Substitutions in a minibinder against a Bacillaceae thioredoxin family protein

The surface this binder covers on its target, a thioredoxin family protein from Bacillaceae, is formed mostly by two helical stretches. One, near the N-terminus, presents isoleucine and phenylalanine among glutamines. The other is more polar, offering threonine, lysine and glutamine. The 78-residue binder lies across them with its first and third helices and an adjoining loop.

Target sequence: MIQEVNQQQLIQRIFKREQAVIFFHTPLCGTCKLANQMLEIALAVFSDQEKPMVLSGNINQMPTTAKQWKVKSVPCLAFLEDGKLVKMLYSFRTVDHIYGEIKKFYK

Starting binder: GDEEERIDEAVNILIKLDDIVSDLIDALEDGDEDGIDKAKDKLREIYEAIKDDEEMRDRFADYFQDDEVKSIWKEIVS

Backbone model:
Amino acid sequence: MIQEVNQQQLIQRIFKREQAVIFFHTPLCGTCKLANQMLEIALAVFSDQEKPMVLSGNINQMPTTAKQWKVKSVPCLAFLEDGKLVKMLYSFRTVDHIYGEIKKFYK
Amino acid sequence: GDEEERIDEAVNILIKLDDIVSDLIDALEDGDEDGIDKAKDKLREIYEAIKDDEEMRDRFADYFQDDEVKSIWKEIVS
């Protein structure tokens, strides 16, 4: 459901102009652990046919991404369309909210 | 095949570009004029490597998200 990526793997997806949702986190982040649990629950609602591509990245290992995308804080969800950042979500709120945002993005 | 190798080569160049952009953003924030000039020289070398490949130029232009970095790149490619 969620695939961990490093900086090189993220750059590859950007270059290939792929669509993805990326969950950014850091070690020793309690709110990130909670957000990840909410994200996993939201993803479990999708059927196999709807299977969204969701990635996970440790932002400490991706400093240029943090700088260029102006990542304010973690946890967050970045929405990547055609290799470009189109949306950042910092408020996870509820599982239903996360599910709705991802479903709307992948249609 | 040869297309897959071309993509791998481009990704390797983008990884180097990523490091250059990180240094450029830091230099811009710090007002480090020597650092800015060094990063610009490296960007010029990258451009010389890809300038004849229209697809590469378009994909590299899409990579830059920081407004100041975009402006610098536009000056280099103009």
């Amino acid at each position: 459901m969620i695939q961990e990526v490093n900086q090189q793997q993220l750059i590859q997806r950007i270059f290939k102009r792929e669509q993805a949702v990326i969950f950014f986190h850091t070690p020793l982040c309690g709110t990130c652990k909670l957000a990840n649990q909410m994200l996993e629950i939201a993803l479990a609602v999708f059927s196999d046919q709807e299977k969204p591509m969701v990635l996970s990245g440790n932002i400490n290992q991706m400093p240029t991404t943090a700088k260029q995308w102006k990542v304010k804080s973690v946890p967050c969800l970045a929405f990547l369309e055609d290799g470009k950042l189109v949306k950042m979500l910092y408020s996870f709120r509820t599982v239903d909210h996360i599910y709705g945002e991802i479903k709307k993005f992948y249609k | 095949g040869d297309e897959e190798e071309r993509i791998d080569e481009a990704v390797n160049i983008l990884i180097k570009l990523d490091d250059i952009v990180s240094d450029l953003i830091d230099a811009l924030e710090d007002g480090d004029e020597d650092g800015i000039d060094k990063a610009k020289d490296k960007l010029r070398e990258i451009y010389e490597a890809i300038k004849d490949d229209e697809e590469m130029r378009d994909r590299f232009a899409d990579y830059f998200q920081d407004d100041e970095v975009k402006s610098i790149w536009k000056e280099i490619v103009s």

All structures and effects on binding here are computed, not measured. Each trial is made on, and compared with, the best design so far, called the parent sequence. Substitutions always refer to the binder.

Trial 1. Phe64Leu gives a predicted gain and enters the parent sequence. Either side chain at this loop position only grazes target Gln68. The new contacts are nearby, where binder Tyr63 settles against target Ile11 and Ile14, and binder Arg59 against target Arg17. The smaller leucine may let its neighbors sit closer to the target.

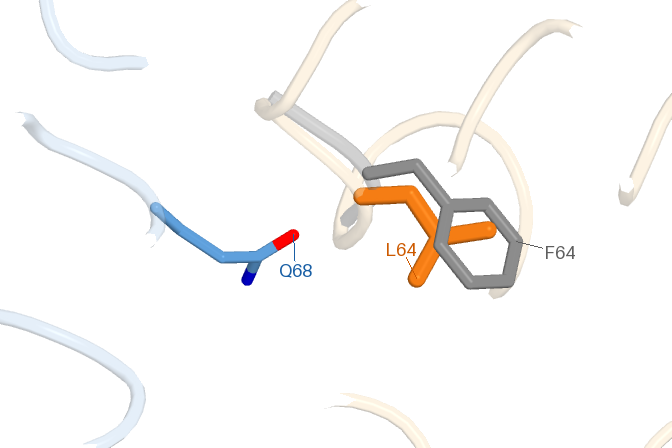
Phe64Leu beside target Gln68, with the old side chain gray, the new one orange and target residues blue. Each close-up shows one of several predicted models, with close polar atoms joined by dashes; the description keeps to bonds found in a majority of the models.

Trial 2. Asp18Glu/Tyr63Glu/Asp66His produces a large predicted loss and is discarded. In the parent sequence, Asp18 on helix 1 hydrogen-bonds to target Gln7 and Thr64, Tyr63 on helix 3 covers target Ile11 and Ile14, and Asp66 in the loop hardly reaches target Gln68. The variant cannot be placed reliably on the target. Lengthening a hydrogen-bonding side chain or putting a charge against two isoleucines could each be costly, but the effects cannot be separated.

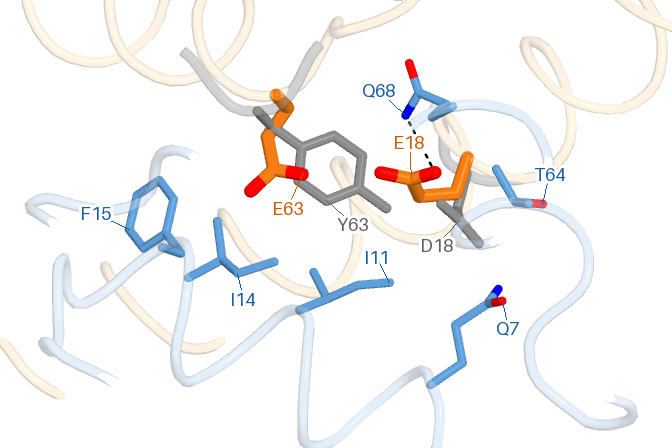
Asp18Glu and Tyr63Glu with target Gln7, Ile11, Ile14, Phe15, Thr64 and Gln68.

Trial 3. Ser22Leu is expected to enhance affinity and is carried forward. The serine on helix 1 hydrogen-bonds to target Lys67, whereas leucine rests against target Pro63, Thr64 and Lys67. Binder Glu29 also gains a salt bridge to that lysine. Lysine has a long hydrocarbon stem beneath its charged tip, so nonpolar packing plus a new ion pair plausibly outweighs one exposed hydrogen bond.

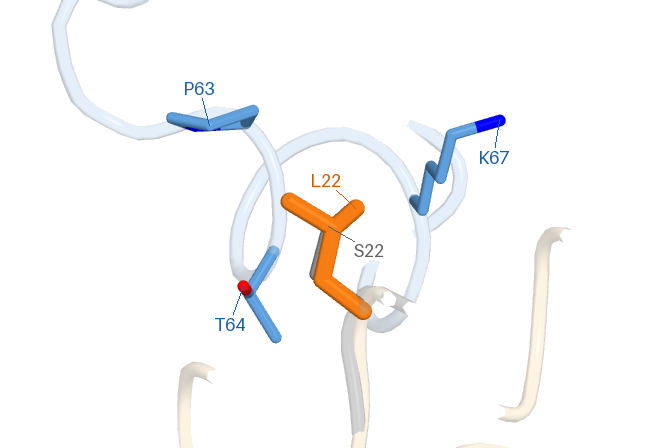
Ser22Leu with target Pro63, Thr64 and Lys67.

Trial 4. Ile7Glu is disfavored by the calculation, so isoleucine stays. Both residues lie against target Phe15 from helix 1. The likely difference is chemical, since a carboxylate gives up favorable contact with water beside a ring that offers little in return.

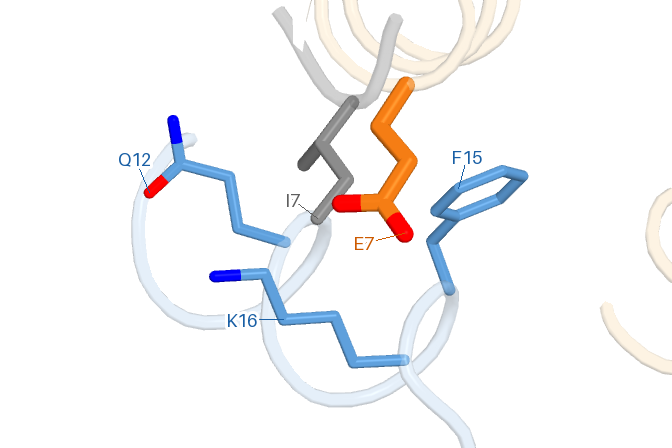
Ile7Glu with target Gln12, Phe15 and Lys16.

Trial 5. Asp18Asn/Leu22Ala/Asp26Glu is predicted to diminish binding sharply and is dropped. These helix 1 positions supply hydrogen bonding to target Thr64, packing around target Pro63 and a salt bridge to target Lys67, respectively. No trustworthy bound arrangement emerges for the variant. As in trial 2, Asp18 is replaced, which suggests that it matters, although shrinking Leu22 or lengthening Asp26 could also be responsible.

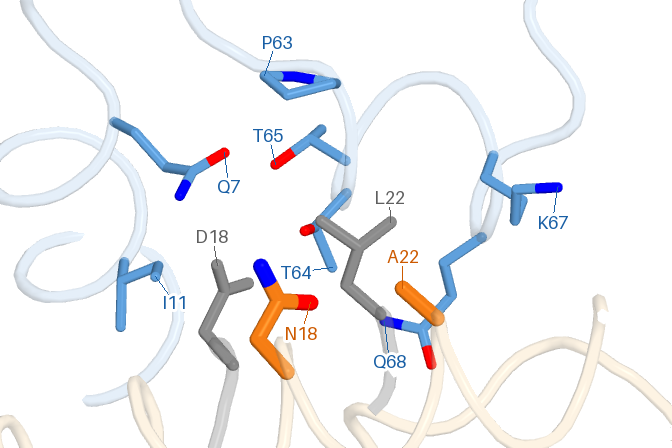
Asp18Asn and Leu22Ala with target Gln7, Ile11, Pro63, Thr64, Thr65, Lys67 and Gln68.

Trial 6. Asp58Glu leaves predicted binding essentially unchanged and is not adopted. This helix 3 position is at the fringe of the interface, and even the longer acid merely brushes target Arg17 without forming a salt bridge.

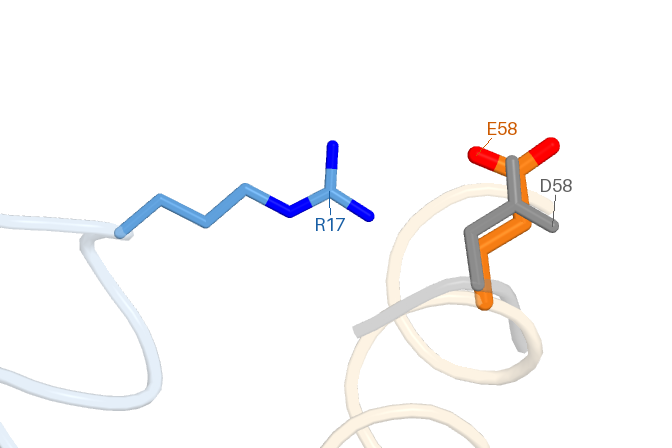
Asp58Glu near target Arg17.

Trial 7. With Gln65Glu, the score is about level, and the parent sequence stands. This loop residue keeps its backbone hydrogen bond to target Gln68 and its packing against target Trp69, adding some contact with Gln68. A backbone bond does not require a particular side chain, which may explain why the similarly sized acid is tolerated.

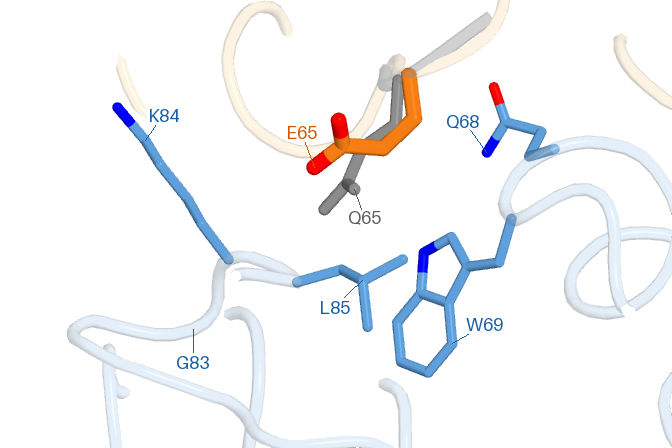
Gln65Glu with target Gln68, Trp69, Gly83, Lys84 and Leu85.

Trial 8. Val11Leu/Leu14Met/Asp62Ile brings neither a predicted gain nor a loss and is set aside. On helix 1, Leu11 adds target Phe15 to valine's contact with target Gln12, and Met14 covers target Ile11 and Phe15 as leucine does. Binder Ile7, however, loses touch with Phe15. On helix 3, Ile62 trades salt bridges to target Arg17 and Lys84 for packing against those residues and Gly83. The changes may offset each other, or each may matter little.

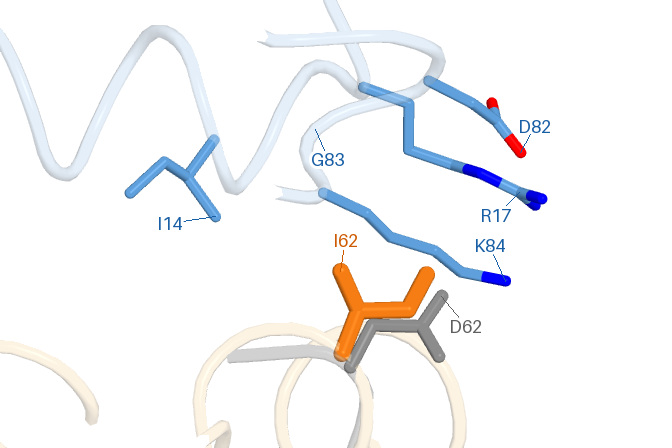
Asp62Ile with target Ile14, Arg17, Asp82, Gly83 and Lys84.

Trial 9. Ile25Leu is expected to preserve affinity, and isoleucine is retained. Either isomer leans from helix 1 onto target Lys67, so the position of the branch seems unimportant for covering the lysine's stem.

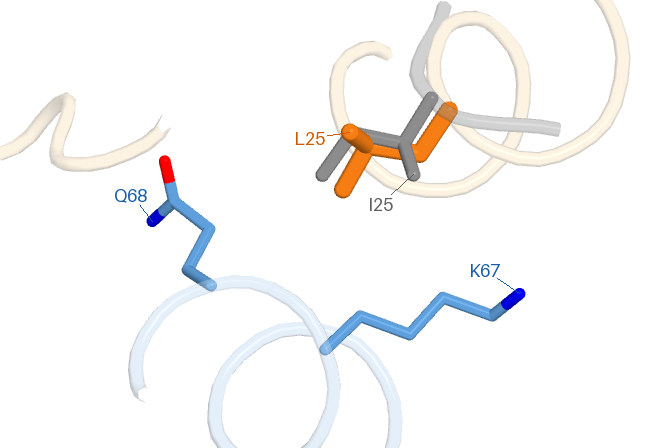
Ile25Leu with target Lys67 and Gln68.

Trial 10. Ala10Gly/Val11Ile/Asp58Glu is superior by the score, and all three join the parent sequence. On helix 1, glycine gives up most of alanine's contact with target Phe15, while the larger isoleucine next door reaches that ring as well as target Gln12. Binder Ile15 gains packing with target Ile11, and binder Asp18 with target Gln7. Glu58 remains peripheral, as in trial 6. Helix 1 may be seating more snugly, but no single substitution can be credited.

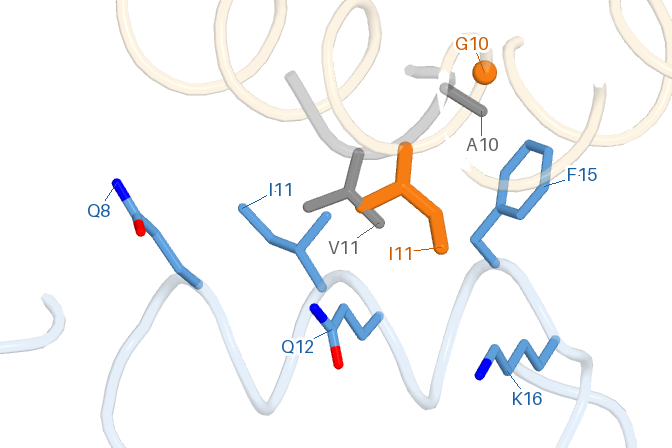
Val11Ile and Ala10Gly with target Gln8, Ile11, Gln12, Phe15 and Lys16.

Trial 11. Ile11Trp is expected to reduce affinity greatly and is rejected. Tryptophan still touches target Gln12 and Phe15, but binder Ile15 loses target Gln8 and Ile11. Binder Asp18 exchanges packing on target Gln7 for a hydrogen bond, and binder Phe60 gains contact with Phe15, evidently without making up the deficit. The bulky indole probably pushes this part of helix 1 out of position.

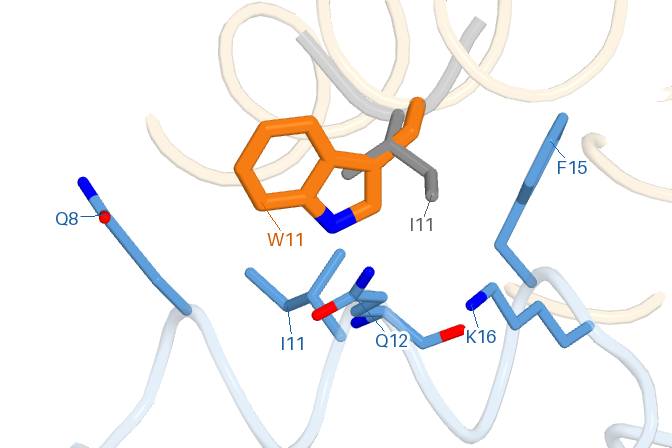
Ile11Trp with target Gln8, Ile11, Gln12, Phe15 and Lys16.

Trial 12. Met56Trp/Glu58Leu/Asp66Leu is predicted to boost binding and becomes the parent sequence. On helix 3, Trp56 replaces methionine against target Phe15, binder Phe60 also meets that ring, and Leu58 stays marginal to target Arg17. In the loop, Leu66 lies against target Lys67, Gln68 and Lys70, where aspartate makes only glancing contact. Binder Asp18 loses its backbone hydrogen bond to target Thr64, and binder Leu22 its packing there. Added nonpolar coverage around positions 56 and 66 probably outweighs these losses, though the shares are unknown.

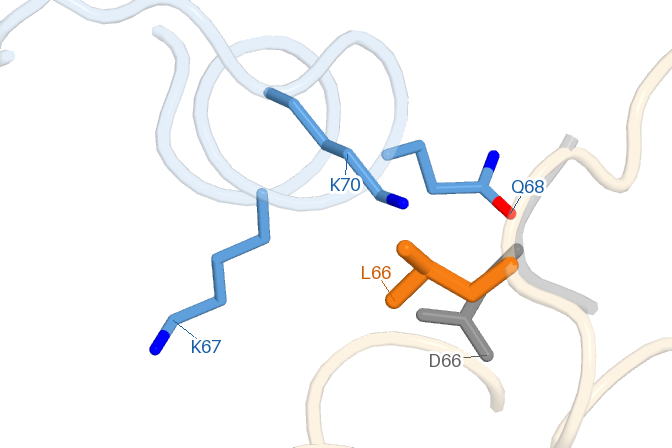
Asp66Leu with target Lys67, Gln68 and Lys70.

Trial 13. Phe60His/Gln65Glu/Leu66Asp is far inferior by the score and is not kept. His60 on helix 3 still meets target Phe15, but with a more polar ring. Glu65 preserves glutamine's contacts, while Asp66 gives up leucine's packing and only skims target Gln68. Binder Leu22 regains target Thr64. Since Gln65Glu alone is neutral in trial 7, the likelier causes are at positions 60 and 66, both of which lose hydrophobic character.

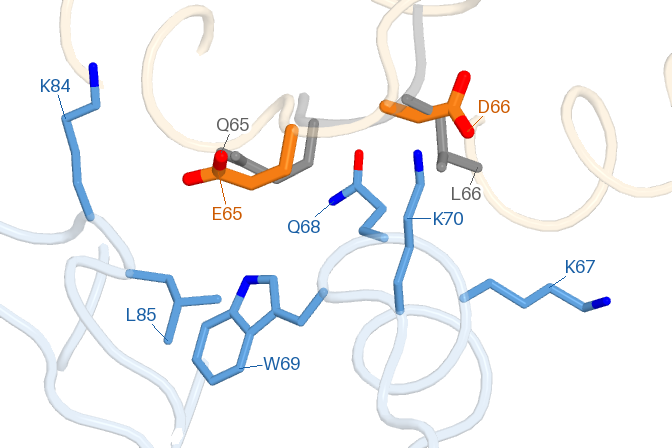
Gln65Glu and Leu66Asp with target Lys67, Gln68, Trp69, Lys70, Lys84 and Leu85.

Trial 14. The calculation is indifferent to Glu29Asp, so glutamate remains. The shorter acid on helix 1 loses the salt bridge to target Lys67. That bridge appears dispensable, perhaps because binder Asp26 already pairs with the lysine, which suggests that packing is the larger part of the predicted gain in trial 3.

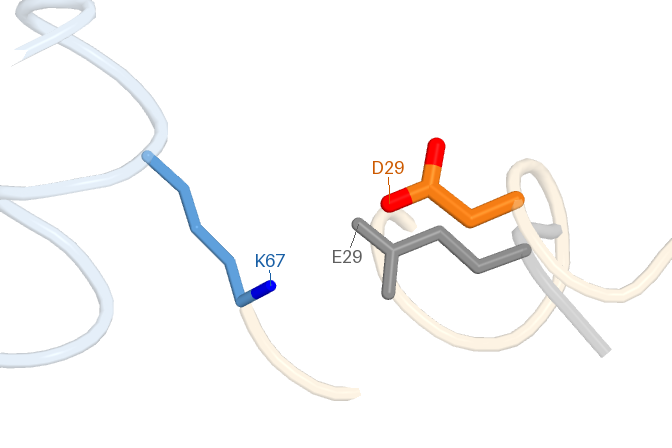
Glu29Asp near target Lys67.

Trial 15. Ile11Val makes no appreciable difference to predicted affinity and is not taken up. Valine now reaches both target Gln12 and Phe15 from helix 1, just as isoleucine does. The extra carbon is unnecessary in this background, a reason not to assign the outcome of trial 10 to Val11Ile alone.

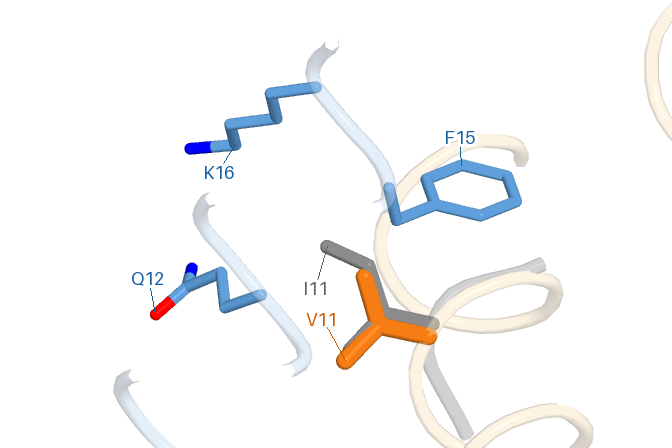
Ile11Val with target Gln12, Phe15 and Lys16.

Trial 16. Leu22Tyr results in a predicted loss, and leucine is kept. Tyrosine maintains the contacts from helix 1 to target Pro63 and Lys67 and even adds Thr64, so the contacts do not explain the result. A rigid, flat ring may simply fit this spot less well than leucine.

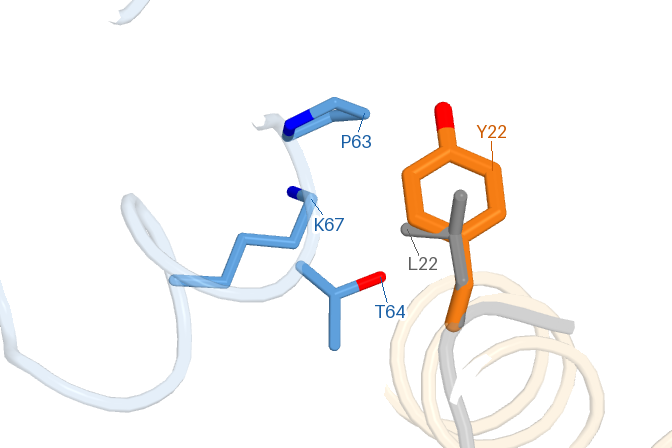
Leu22Tyr with target Pro63, Thr64 and Lys67.

The best design is the one from trial 12, which differs from the start by Ala10Gly/Val11Ile/Ser22Leu/Met56Trp/Asp58Leu/Phe64Leu/Asp66Leu. It is predicted to bind far better than the starting binder, and its interface is modelled with confidence.

Final binder: GDEEERIDEGINILIKLDDIVLDLIDALEDGDEDGIDKAKDKLREIYEAIKDDEEWRLRFADYLQLDEVKSIWKEIVS

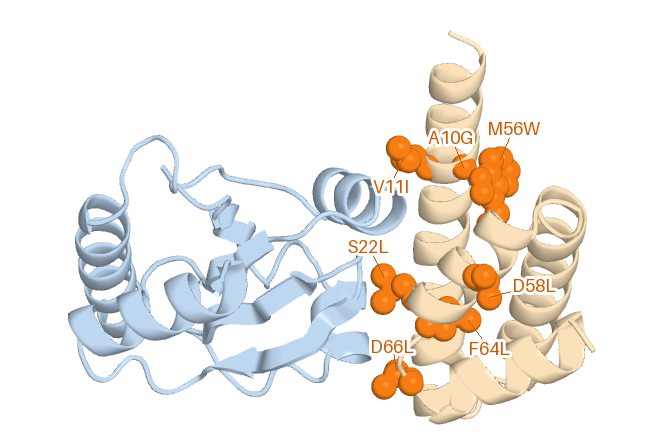
The final complex, with the target pale blue, the binder pale orange and side chains that differ from the start shown as orange spheres.

The predictions favor a nonpolar enclosure around target Phe15 and the neighboring isoleucines. Binder Ile7, Ile11, Leu14 and Ile15 supply aliphatic side chains from one side, and Trp56, Phe60 and Tyr63 supply aromatic rings from the other. Position 11 accepts valine or isoleucine, and leucine at position 64 appears to help indirectly.

Around target Pro63, Lys67 and Lys70, the predictions favor medium aliphatic residues: leucine at binder position 22, isoleucine or leucine at 25, and probably leucine at 66. The polar contacts to preserve are binder Asp18 with target Thr64, binder Asp26 with target Lys67, and the backbone of binder residue 65 with target Gln68, although none is tested in isolation. Positions 29, 58 and 65 tolerate conservative substitutions.

The calculations argue against glutamate at binder position 7, tryptophan at 11 and tyrosine at 22. Less directly, they discourage replacing Asp18 or putting more polar residues at 60, 63 and 66.